# Fitting a helical minibinder to an XRE-family like protein

A phenylalanine sits in a loop just past the end of a helix rich in aromatic residues. It is a landmark on the surface of the target, a helix-turn-helix XRE-family like protein, whose sequence here may represent a single domain.

Target sequence: MEKYNYFLSVFIANVRNFKNLTQKKFGQKIDKSEIAIRKYESGKTKIPFSVLFLIIKIFELNIFEVKRLLDYVLFQVFIFPNETNQEIRFTHSEIKECYLLFANDLTKIFNANINVENLENIYFKTDLMNIFKNELFQYLSALLSTKNLTISDFTPDEINPLIDSILNIFNQKIEILIKYKKSNIISEI

Starting minibinder, 63 residues: SEKRILLNFVRQAKKILRRVKPEHRPEARELTRMLDEVVRRGADTEEGIAAIMSIGYRVKALQ

Backbone model:
């Protein structure tokens, strides 16, 4: 909940910057004081659903603009977190939870079914695969070290097909498990 | 504007790239050159936004 409020605080700041407004002028548009906007953007003050609703409706944000601004939120809170704010770091599961919560809020605002898969961007999925690939390389390096070898003892033509094959198999198996889980959830409704 | 947000991303990425481990310096130099090119061609274009996001994930991987 606290991390979701911070996620929303970053989103609100991104809307304001997207519209090229000061905190004072942004507040005037939604009938809030400059101080209220400053507090919301700090992430320390609970951002009511009504404020999120007003921002999206008054600034007439469509779903494509919202998805673009979510990409910037992901970049700010996950890729380049502020050094002075080390306590506000997101795991992958926490980001997914924020996307789920935000999709629920958007469903209410747009009066339409918005699911997390519609909000996820290709860069988030690519980042997960790059993280996994790096972990595989780290594991491979450690394994080879126990054999007095390094990755550089092999050609890219020897290593890359192995890594790519592992990534492909993992993705196939994970997609099957996800589909099975979703089918069971739907059946129990 | 998106330009302010995007130029701040470029600045942050470059700070990280200057602090990478020695084994990552060649890639960090390449990514820095790519970021400079994106800024030169227009960071707030569709192509620039996509490039910054892609480069950002690569920069994160070097930390």
């Amino acid at each position: 909940m606290e991390k979701y409020n911070y996620f929303l605080s970053v989103f609100i700041a991104n809307v304001r910057n997207f519209k090229n407004l000061t905190q004072k002028k942004f507040g005037q548009k939604i009938d809030k004081s400059e101080i209220a906007i400053r507090k919301y953007e700090s992430g320390k003050t609970k951002i009511p659903f009504s404020v999120l609703f007003l921002i999206i409706k008054i600034f007439e944000l469509n779903i494509f603009e919202v998805k673009r601004l979510l990409d910037y939120v992901l970049f700010q809170v996950f890729i380049f977190p502020n050094e002075t704010n080390q306590e506000i770091r997101f795991t992958h599961s926490e980001i997914k939870e924020c996307y789920l919560l935000f999709a629920n809020d958007l469903t209410k605002i747009f009066n339409a079914n918005i699911n997390v898969e519609n909000l996820e961007n290709i860069y988030f999925k690519t980042d997960l695969m790059n993280i996994f690939k790096n972990e595989l390389f780290q594991y491979l390096s450690a394994l080879l070290s126990t054999k007095n070898l390094t990755i550089s003892d092999f050609t890219p033509d020897e290593i890359n097909p192995l890594i790519d094959s592992i990534l492909n198999i993992f993705n196939q198996k994970i997609e099957i498990l996800i589909k099975y889980k979703k089918s069971n959830i739907i059946s129990e409704i | 504007s998106e330009k302010r947000i995007l130029l701040n991303f470029v600045r942050q990425a470059k700070k990280i790239l200057r602090r990478v481990k020695p084994e990552h310096r060649p890639e960090a130099r390449e990514l820095t050159r790519m970021l400079d090119e994106v800024v030169r061609r227009g960071a707030d274009t569709e192509e620039g936004i996509a490039a910054i996001m892609s480069i950002g994930y690569r920069v994160k991987a070097l930390q």

All structures and binding outcomes below are computed predictions, and none is an experimental measurement. Each variant is made from the baseline, meaning the best design so far, and compared with it. Edited residues always belong to the binder.

## The face of the first helix

Once proline is introduced in place of Ile5, the binder is predicted to become weaker. Neither design settles into a reliable position on the target, so contacts cannot explain the loss. Proline lacks the amide hydrogen that helical hydrogen bonding needs, and it may distort the first helix.

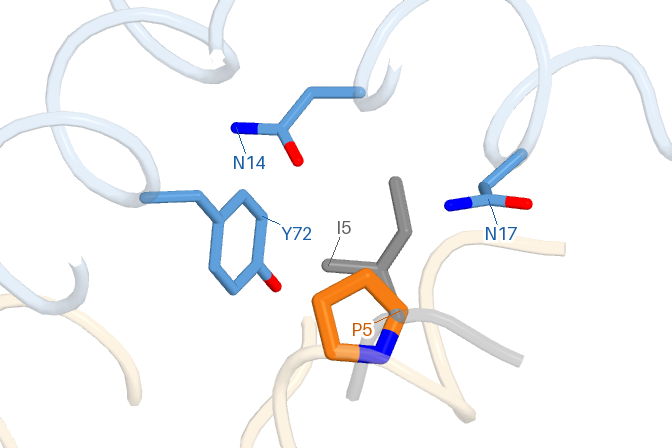
Proline (new, orange) in place of Ile5 (old, gray), with target residues Asn14, Asn17 and Tyr72 in blue. Only one of the repeated predictions is pictured each time, with dashes for its possible hydrogen bonds; the description keeps to bonds found in a majority of the models.

Phenylalanine in place of Leu6 appears to impair predicted binding. The edit trades a branched aliphatic side chain for a larger, rigid ring. That bulk may be unwelcome, but the binder's placement remains too uncertain to tell, and the starting design stays the baseline.

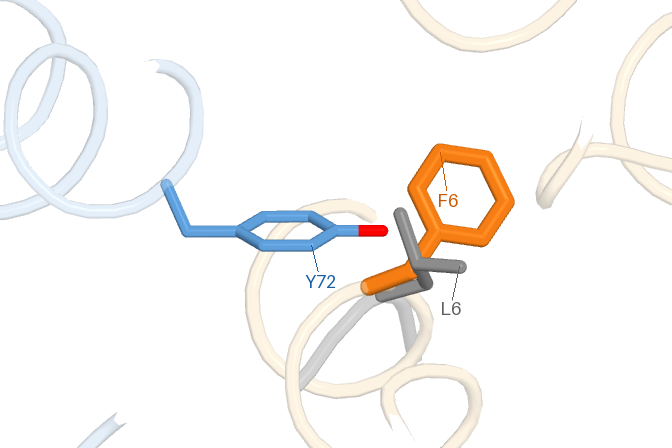
Phenylalanine in place of Leu6, with the target's Tyr72.

If threonine goes in place of Phe9, the baseline is predicted to be far outperformed. The binder now takes up a well-defined position, with Thr9 resting against the target's Phe75 and the loop phenylalanine, Phe80. A compact, branched side chain plausibly fits beside these rings where another ring would crowd them. The edit is carried forward.

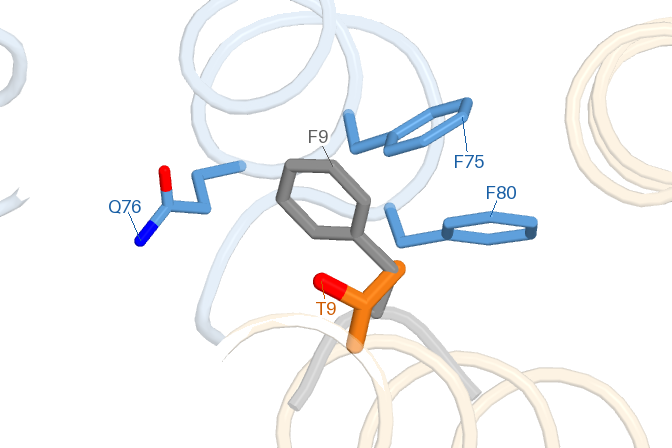
Threonine in place of Phe9, with the earlier binder superimposed and the target's Phe75, Gln76 and Phe80 drawn.

## The second and third helices

With alanine in place of Arg58, the modelled binder becomes neither tighter nor weaker. Neither side chain keeps a steady hold on the target from this third-helix position, which suggests that arginine's length and charge add little here. The baseline keeps Arg58.

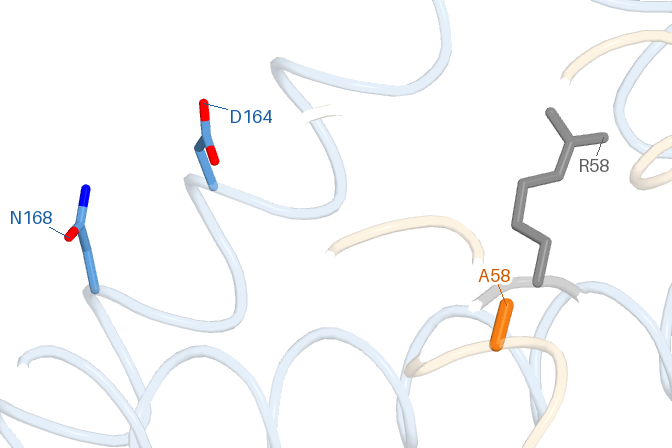
Alanine in place of Arg58, with the target's Asp164 and Asn168.

Lysine in place of Ile52 appears to impair computed binding severely. From the third helix, isoleucine lies against the target's Phe75 and Phe80. Lysine still touches Phe75 and adds a hydrogen bond to the target's Tyr72, but leaves Phe80. The binder's Ile49 also parts from the target's Tyr72 and Phe75, and the binder's Gln12 from the target's Asn82. The new bond seems poor payment for putting a charge into a hydrophobic cluster.

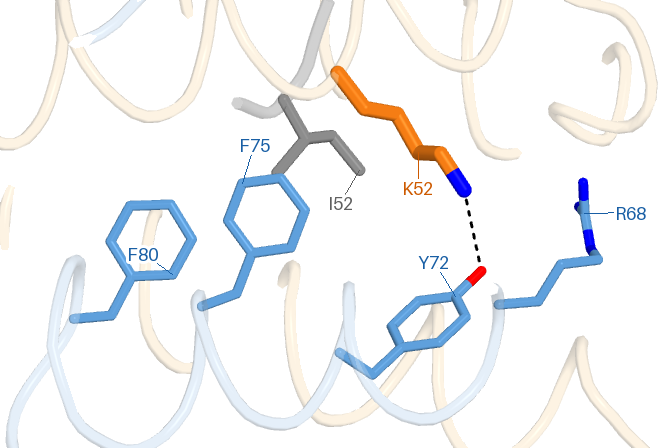
Lysine in place of Ile52, with the target's Arg68, Tyr72, Phe75 and Phe80.

If arginine goes in place of Glu30, the baseline is expected to be outperformed. Neither residue engages the target steadily from this site on the second helix. Elsewhere, the binder's Thr9 gains a hydrogen bond to the target's Gln76, and the binder's Tyr57 comes to rest on the target's Leu128. The charge reversal presumably acts indirectly, by a route the contacts do not reveal. Arg30 joins the baseline.

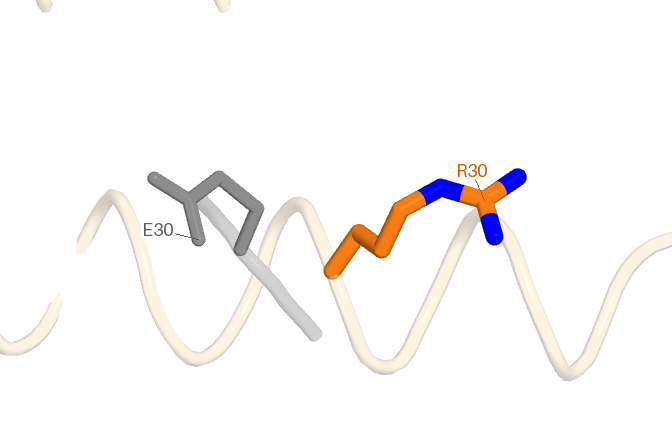
Arginine in place of Glu30, with no target residue near enough to draw.

## Along the target from Arg68 to Glu83

Once leucine is introduced in place of Glu2, the binder is predicted to become much weaker. At the start of the first helix, glutamate lies against the target's Arg68 and Tyr72, forming a salt bridge with the former and a hydrogen bond with the latter. Leucine touches both and reaches the target's Phe18, but can make neither polar interaction. The binder's Thr9 and Gln12 also lose their hydrogen bonds to the target's Gln76, and the contact with the target's Leu128 lapses. Added hydrophobic contact apparently cannot replace a well-paired carboxylate.

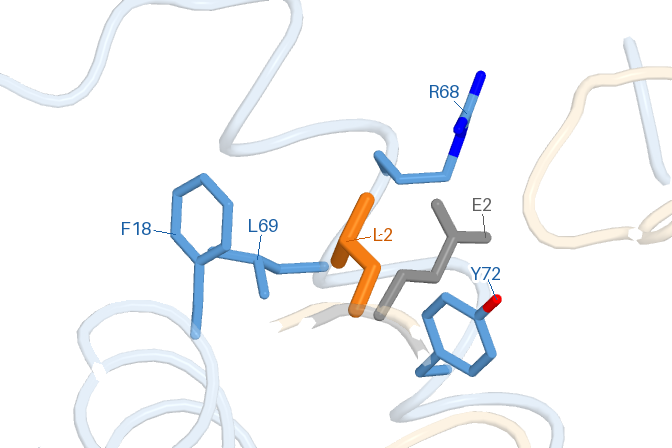
Leucine in place of Glu2, with the target's Phe18, Arg68, Leu69 and Tyr72.

Serine in place of Ala13 appears to impair modelled binding greatly. Alanine's methyl group, midway along the first helix, meets the target's Phe80, whereas the serine variant cannot be placed reliably. A likely reason is that a hydroxyl group is costly to bury against a nonpolar ring.

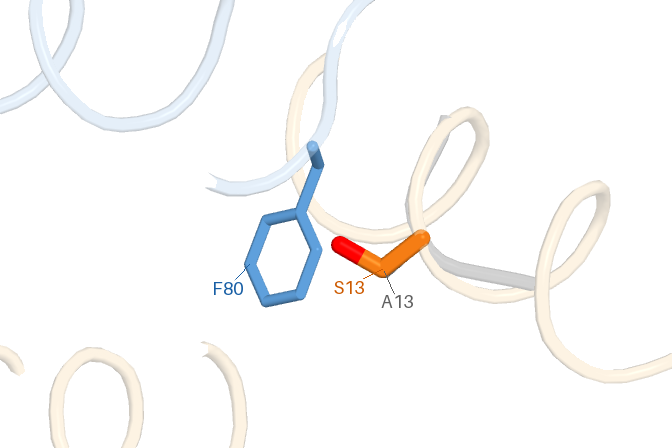
Serine in place of Ala13, overlaid on the earlier design's pose beside the target's Phe80.

If glutamine in place of Ser54, leucine in place of Val59 and methionine in place of Glu47 go ahead together, the baseline is predicted to remain by far the better binder. All lie in the third helix. Ser54's hydrogen bond to the target's Glu135 gives way to glancing contact with its Thr126 and Leu128. Leucine only grazes the target's Phe80, where valine sits snugly, and position 47 has no stable partner in either design.

The binder also shifts. Its Arg19 settles against the target's Glu83, while its Ser1 and Arg4 lose contacts around the target's Asn17, Phe18 and Asn20. No single edit can be blamed.

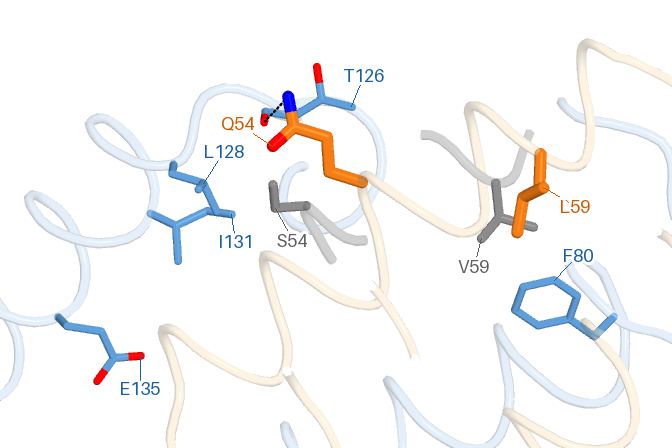
Glutamine in place of Ser54 and leucine in place of Val59, with the target's Phe80, Thr126, Leu128 and Glu135.

With asparagine in place of Arg19, predicted binding is about unchanged. Both side chains, late in the first helix, merely brush the target's Glu83. Opposite charges in such loose contact probably contribute little, and the baseline keeps Arg19.

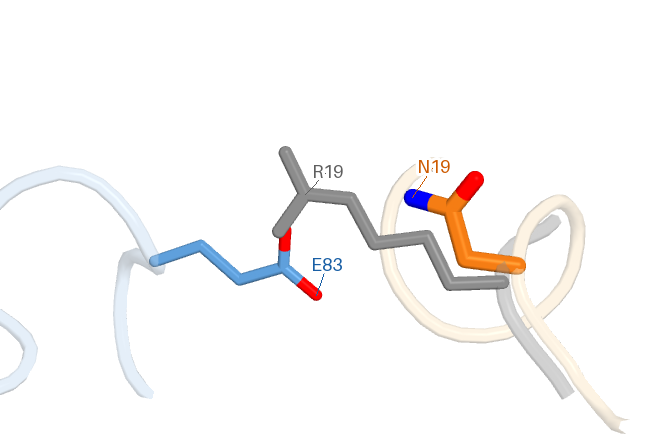
Asparagine in place of Arg19, with the target's Glu83.

Combining asparagine in place of Thr9, threonine in place of Gln12 and isoleucine in place of Ala43 appears to impair predicted binding sharply. In the baseline, Thr9 meets the target's Phe75 and Phe80 and hydrogen-bonds to its Gln76. Gln12 bonds to the target backbone at Gln76 and Phe80 and leans on the target's Asn82. Ala43, in a loop, scarcely reaches the target's Arg68 and Tyr72. The variant has no dependable pose. Greater polarity at position 9 and shorter reach at position 12 are plausible causes, but the three edits cannot be separated.

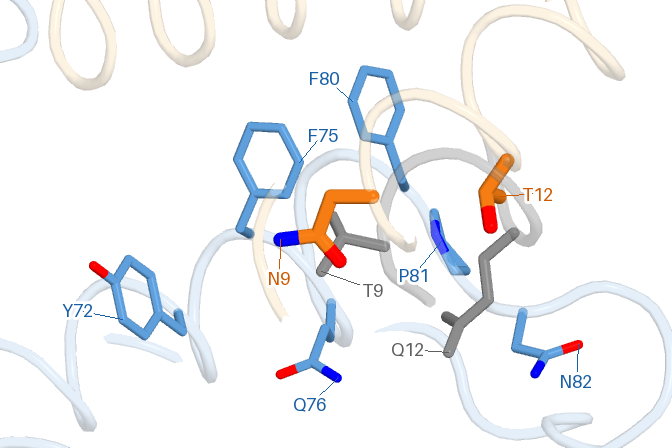
Asparagine in place of Thr9 and threonine in place of Gln12, with the target's Phe75, Gln76, Phe80 and Asn82.

## The amino ends of the binder's helices

If lysine goes in place of Glu46, the baseline is expected to stay the better binder. Neither residue, early in the third helix, makes lasting contact with the target in this comparison, so the contacts leave the cost of this charge reversal unexplained.

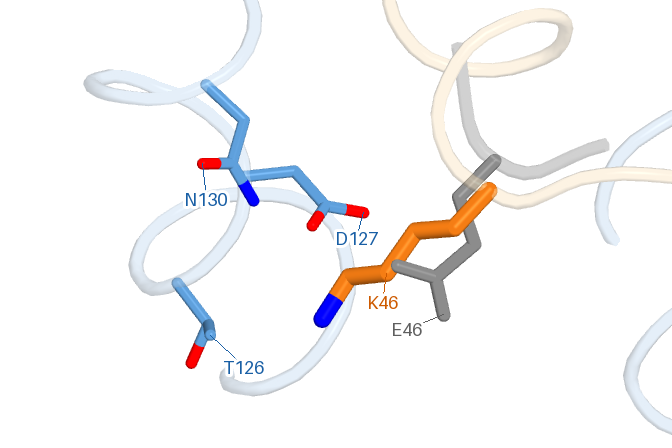
Lysine in place of Glu46, with the target's Thr126, Asp127 and Asn130.

Once tyrosine is introduced in place of Ser1, the modelled binder becomes far weaker. The terminal serine uses its backbone to hydrogen-bond with the target's Asn20 and with the backbone of the target's Asn17 and Phe18. With tyrosine, the whole binder's position becomes uncertain. Backbone pairing demands a close approach, which a large ring may obstruct.

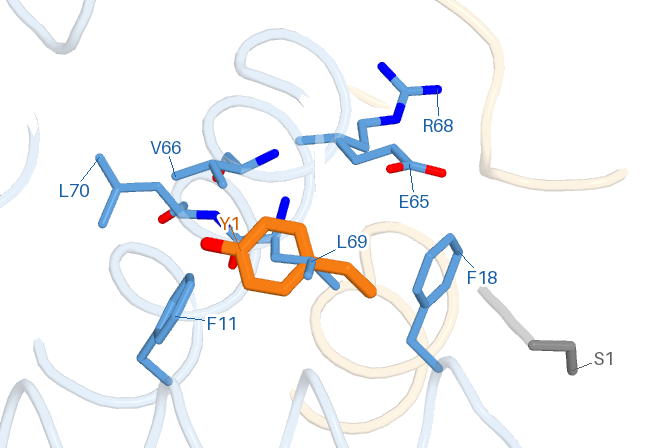
Tyrosine in place of Ser1, overlaid on the earlier design's pose, with target residues including Phe11, Phe18, Glu65 and Leu69.

## Around the target's Tyr72, Phe75 and Phe80

Combining isoleucine in place of Thr9, valine in place of Ala43 and tyrosine in place of Met53 appears to improve predicted binding. Isoleucine gives up threonine's hydrogen bond but nestles against the target's Phe75, Gln76 and Phe80. In the third helix, methionine touches the target's Phe75 and Ile79, whereas tyrosine spans its Tyr72, Phe75, Thr126, Asp127 and Asn130. Val43 has no steady partner, where alanine makes only faint contact.

The binder shifts, and its Ser1 and Arg4 gain hydrogen bonds to the target's Asn20, although Arg4 also nears the like-charged Arg16 of the target. The binder's Gln12 loses its bonds to the target backbone, and the binder's Asp44 its bond to the target's Arg68. Broader packing may outweigh these losses, though the credit belongs to the edits jointly. All three are carried forward.

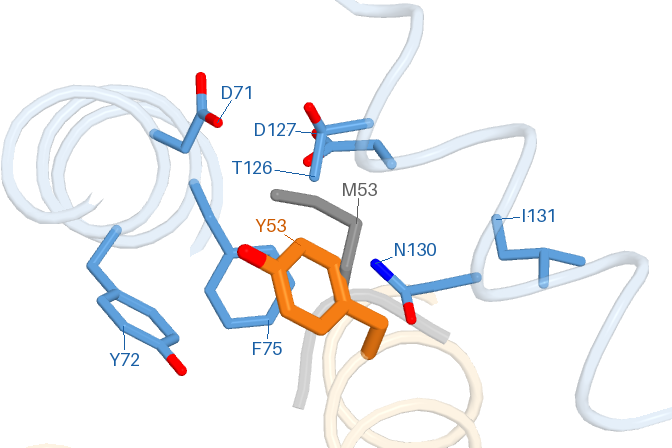
Tyrosine in place of Met53, with target residues including Tyr72, Phe75, Thr126, Asp127 and Asn130.

If lysine goes in place of Glu2, the baseline is predicted to be much the better binder. Glutamate now lies against the target's Phe18 while keeping its salt bridge to the target's Arg68 and its hydrogen bond to the target's Tyr72. The lysine variant finds no reliable placement. As with leucine, losing the carboxylate is the likely cause, perhaps compounded by repulsion from the arginine.

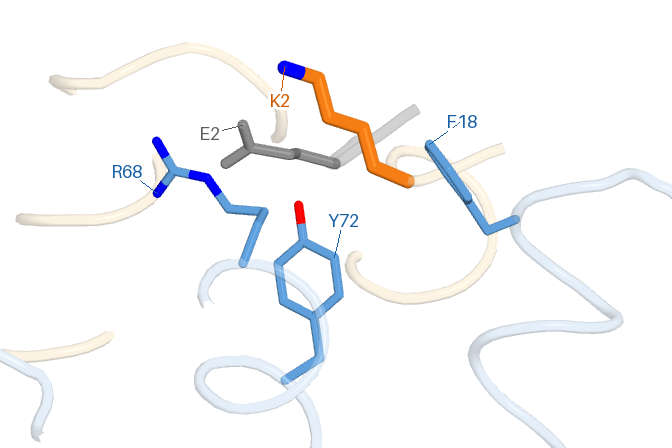
Lysine in place of Glu2, with the target's Phe18, Arg68 and Tyr72.

Once methionine is introduced in place of Gln12, tryptophan in place of Ala13 and asparagine in place of Ala50, computed binding becomes far weaker. Gln12 and Ala13 both rest on the target's Phe80. Methionine keeps that contact and adds the target's Glu83, while tryptophan lies against the target's Phe75 and Ile79 instead. In the third helix, asparagine loses alanine's fit against the target's Asn130, Lys133 and Asn134.

The binder moves, its Ile9 leaving the target's Phe75 and Phe80 and its Ser1 losing a hydrogen bond to the target's Asn20. The bulky indole may push the first helix aside, but its effect is not isolated, and none of these edits is kept.

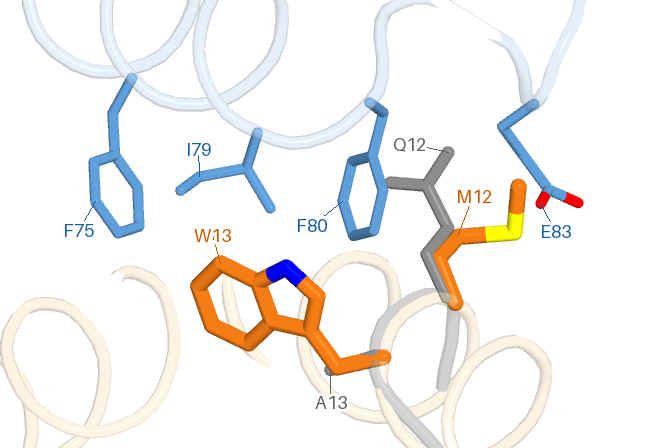
Methionine in place of Gln12 and tryptophan in place of Ala13, with the earlier binder superimposed and the target's Phe75, Ile79, Phe80 and Glu83 drawn.

## The whole interface

The best design overall carries Ile9, Arg30, Val43 and Tyr53. It is predicted to bind far better than the starting design, through a confidently modelled interface.

Final sequence: SEKRILLNIVRQAKKILRRVKPEHRPEARRLTRMLDEVVRRGVDTEEGIAAIYSIGYRVKALQ

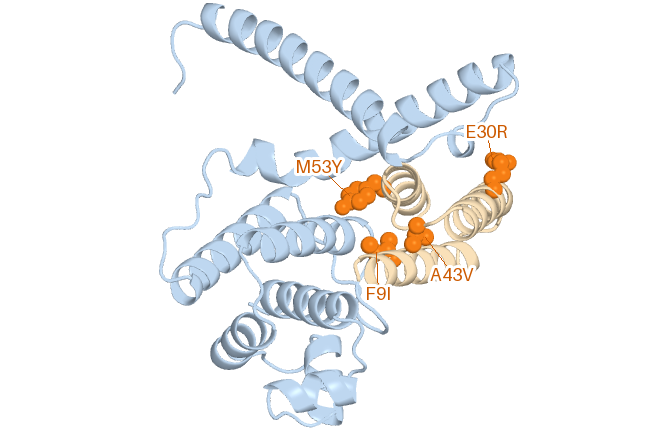
The final complex, with the target pale blue, the binder pale orange and side chains that differ from the start as orange spheres.

The predictions favor a binder that lays its first and third helices over the target's Tyr72, Phe75 and Phe80. The first helix suits a compact, branched residue at position 9 and alanine at 13, flanked by the aliphatic Ile5, Leu6 and Ile16. At the binder's tip, a small Ser1 pairs with the target backbone, and an acidic Glu2 engages the target's Arg68 and Tyr72.

On the third helix, the favored design keeps a hydrophobic Ile52 and a small Ala50. Its Tyr53 and Tyr57 reach from the target's Phe75 to the helix bearing the target's Asp127, and in the final pose the binder's Glu46 forms a salt bridge with the target's Lys133. Arginine is favored over glutamate at binder position 30 without direct contact, while positions 19 and 58 tolerate the replacements tried.

The predictions argue against proline at binder position 5, aromatic rings at 1, 6 or 9, polar side chains at 13 or 52, and giving up the negative charge at 46 or, especially, at 2.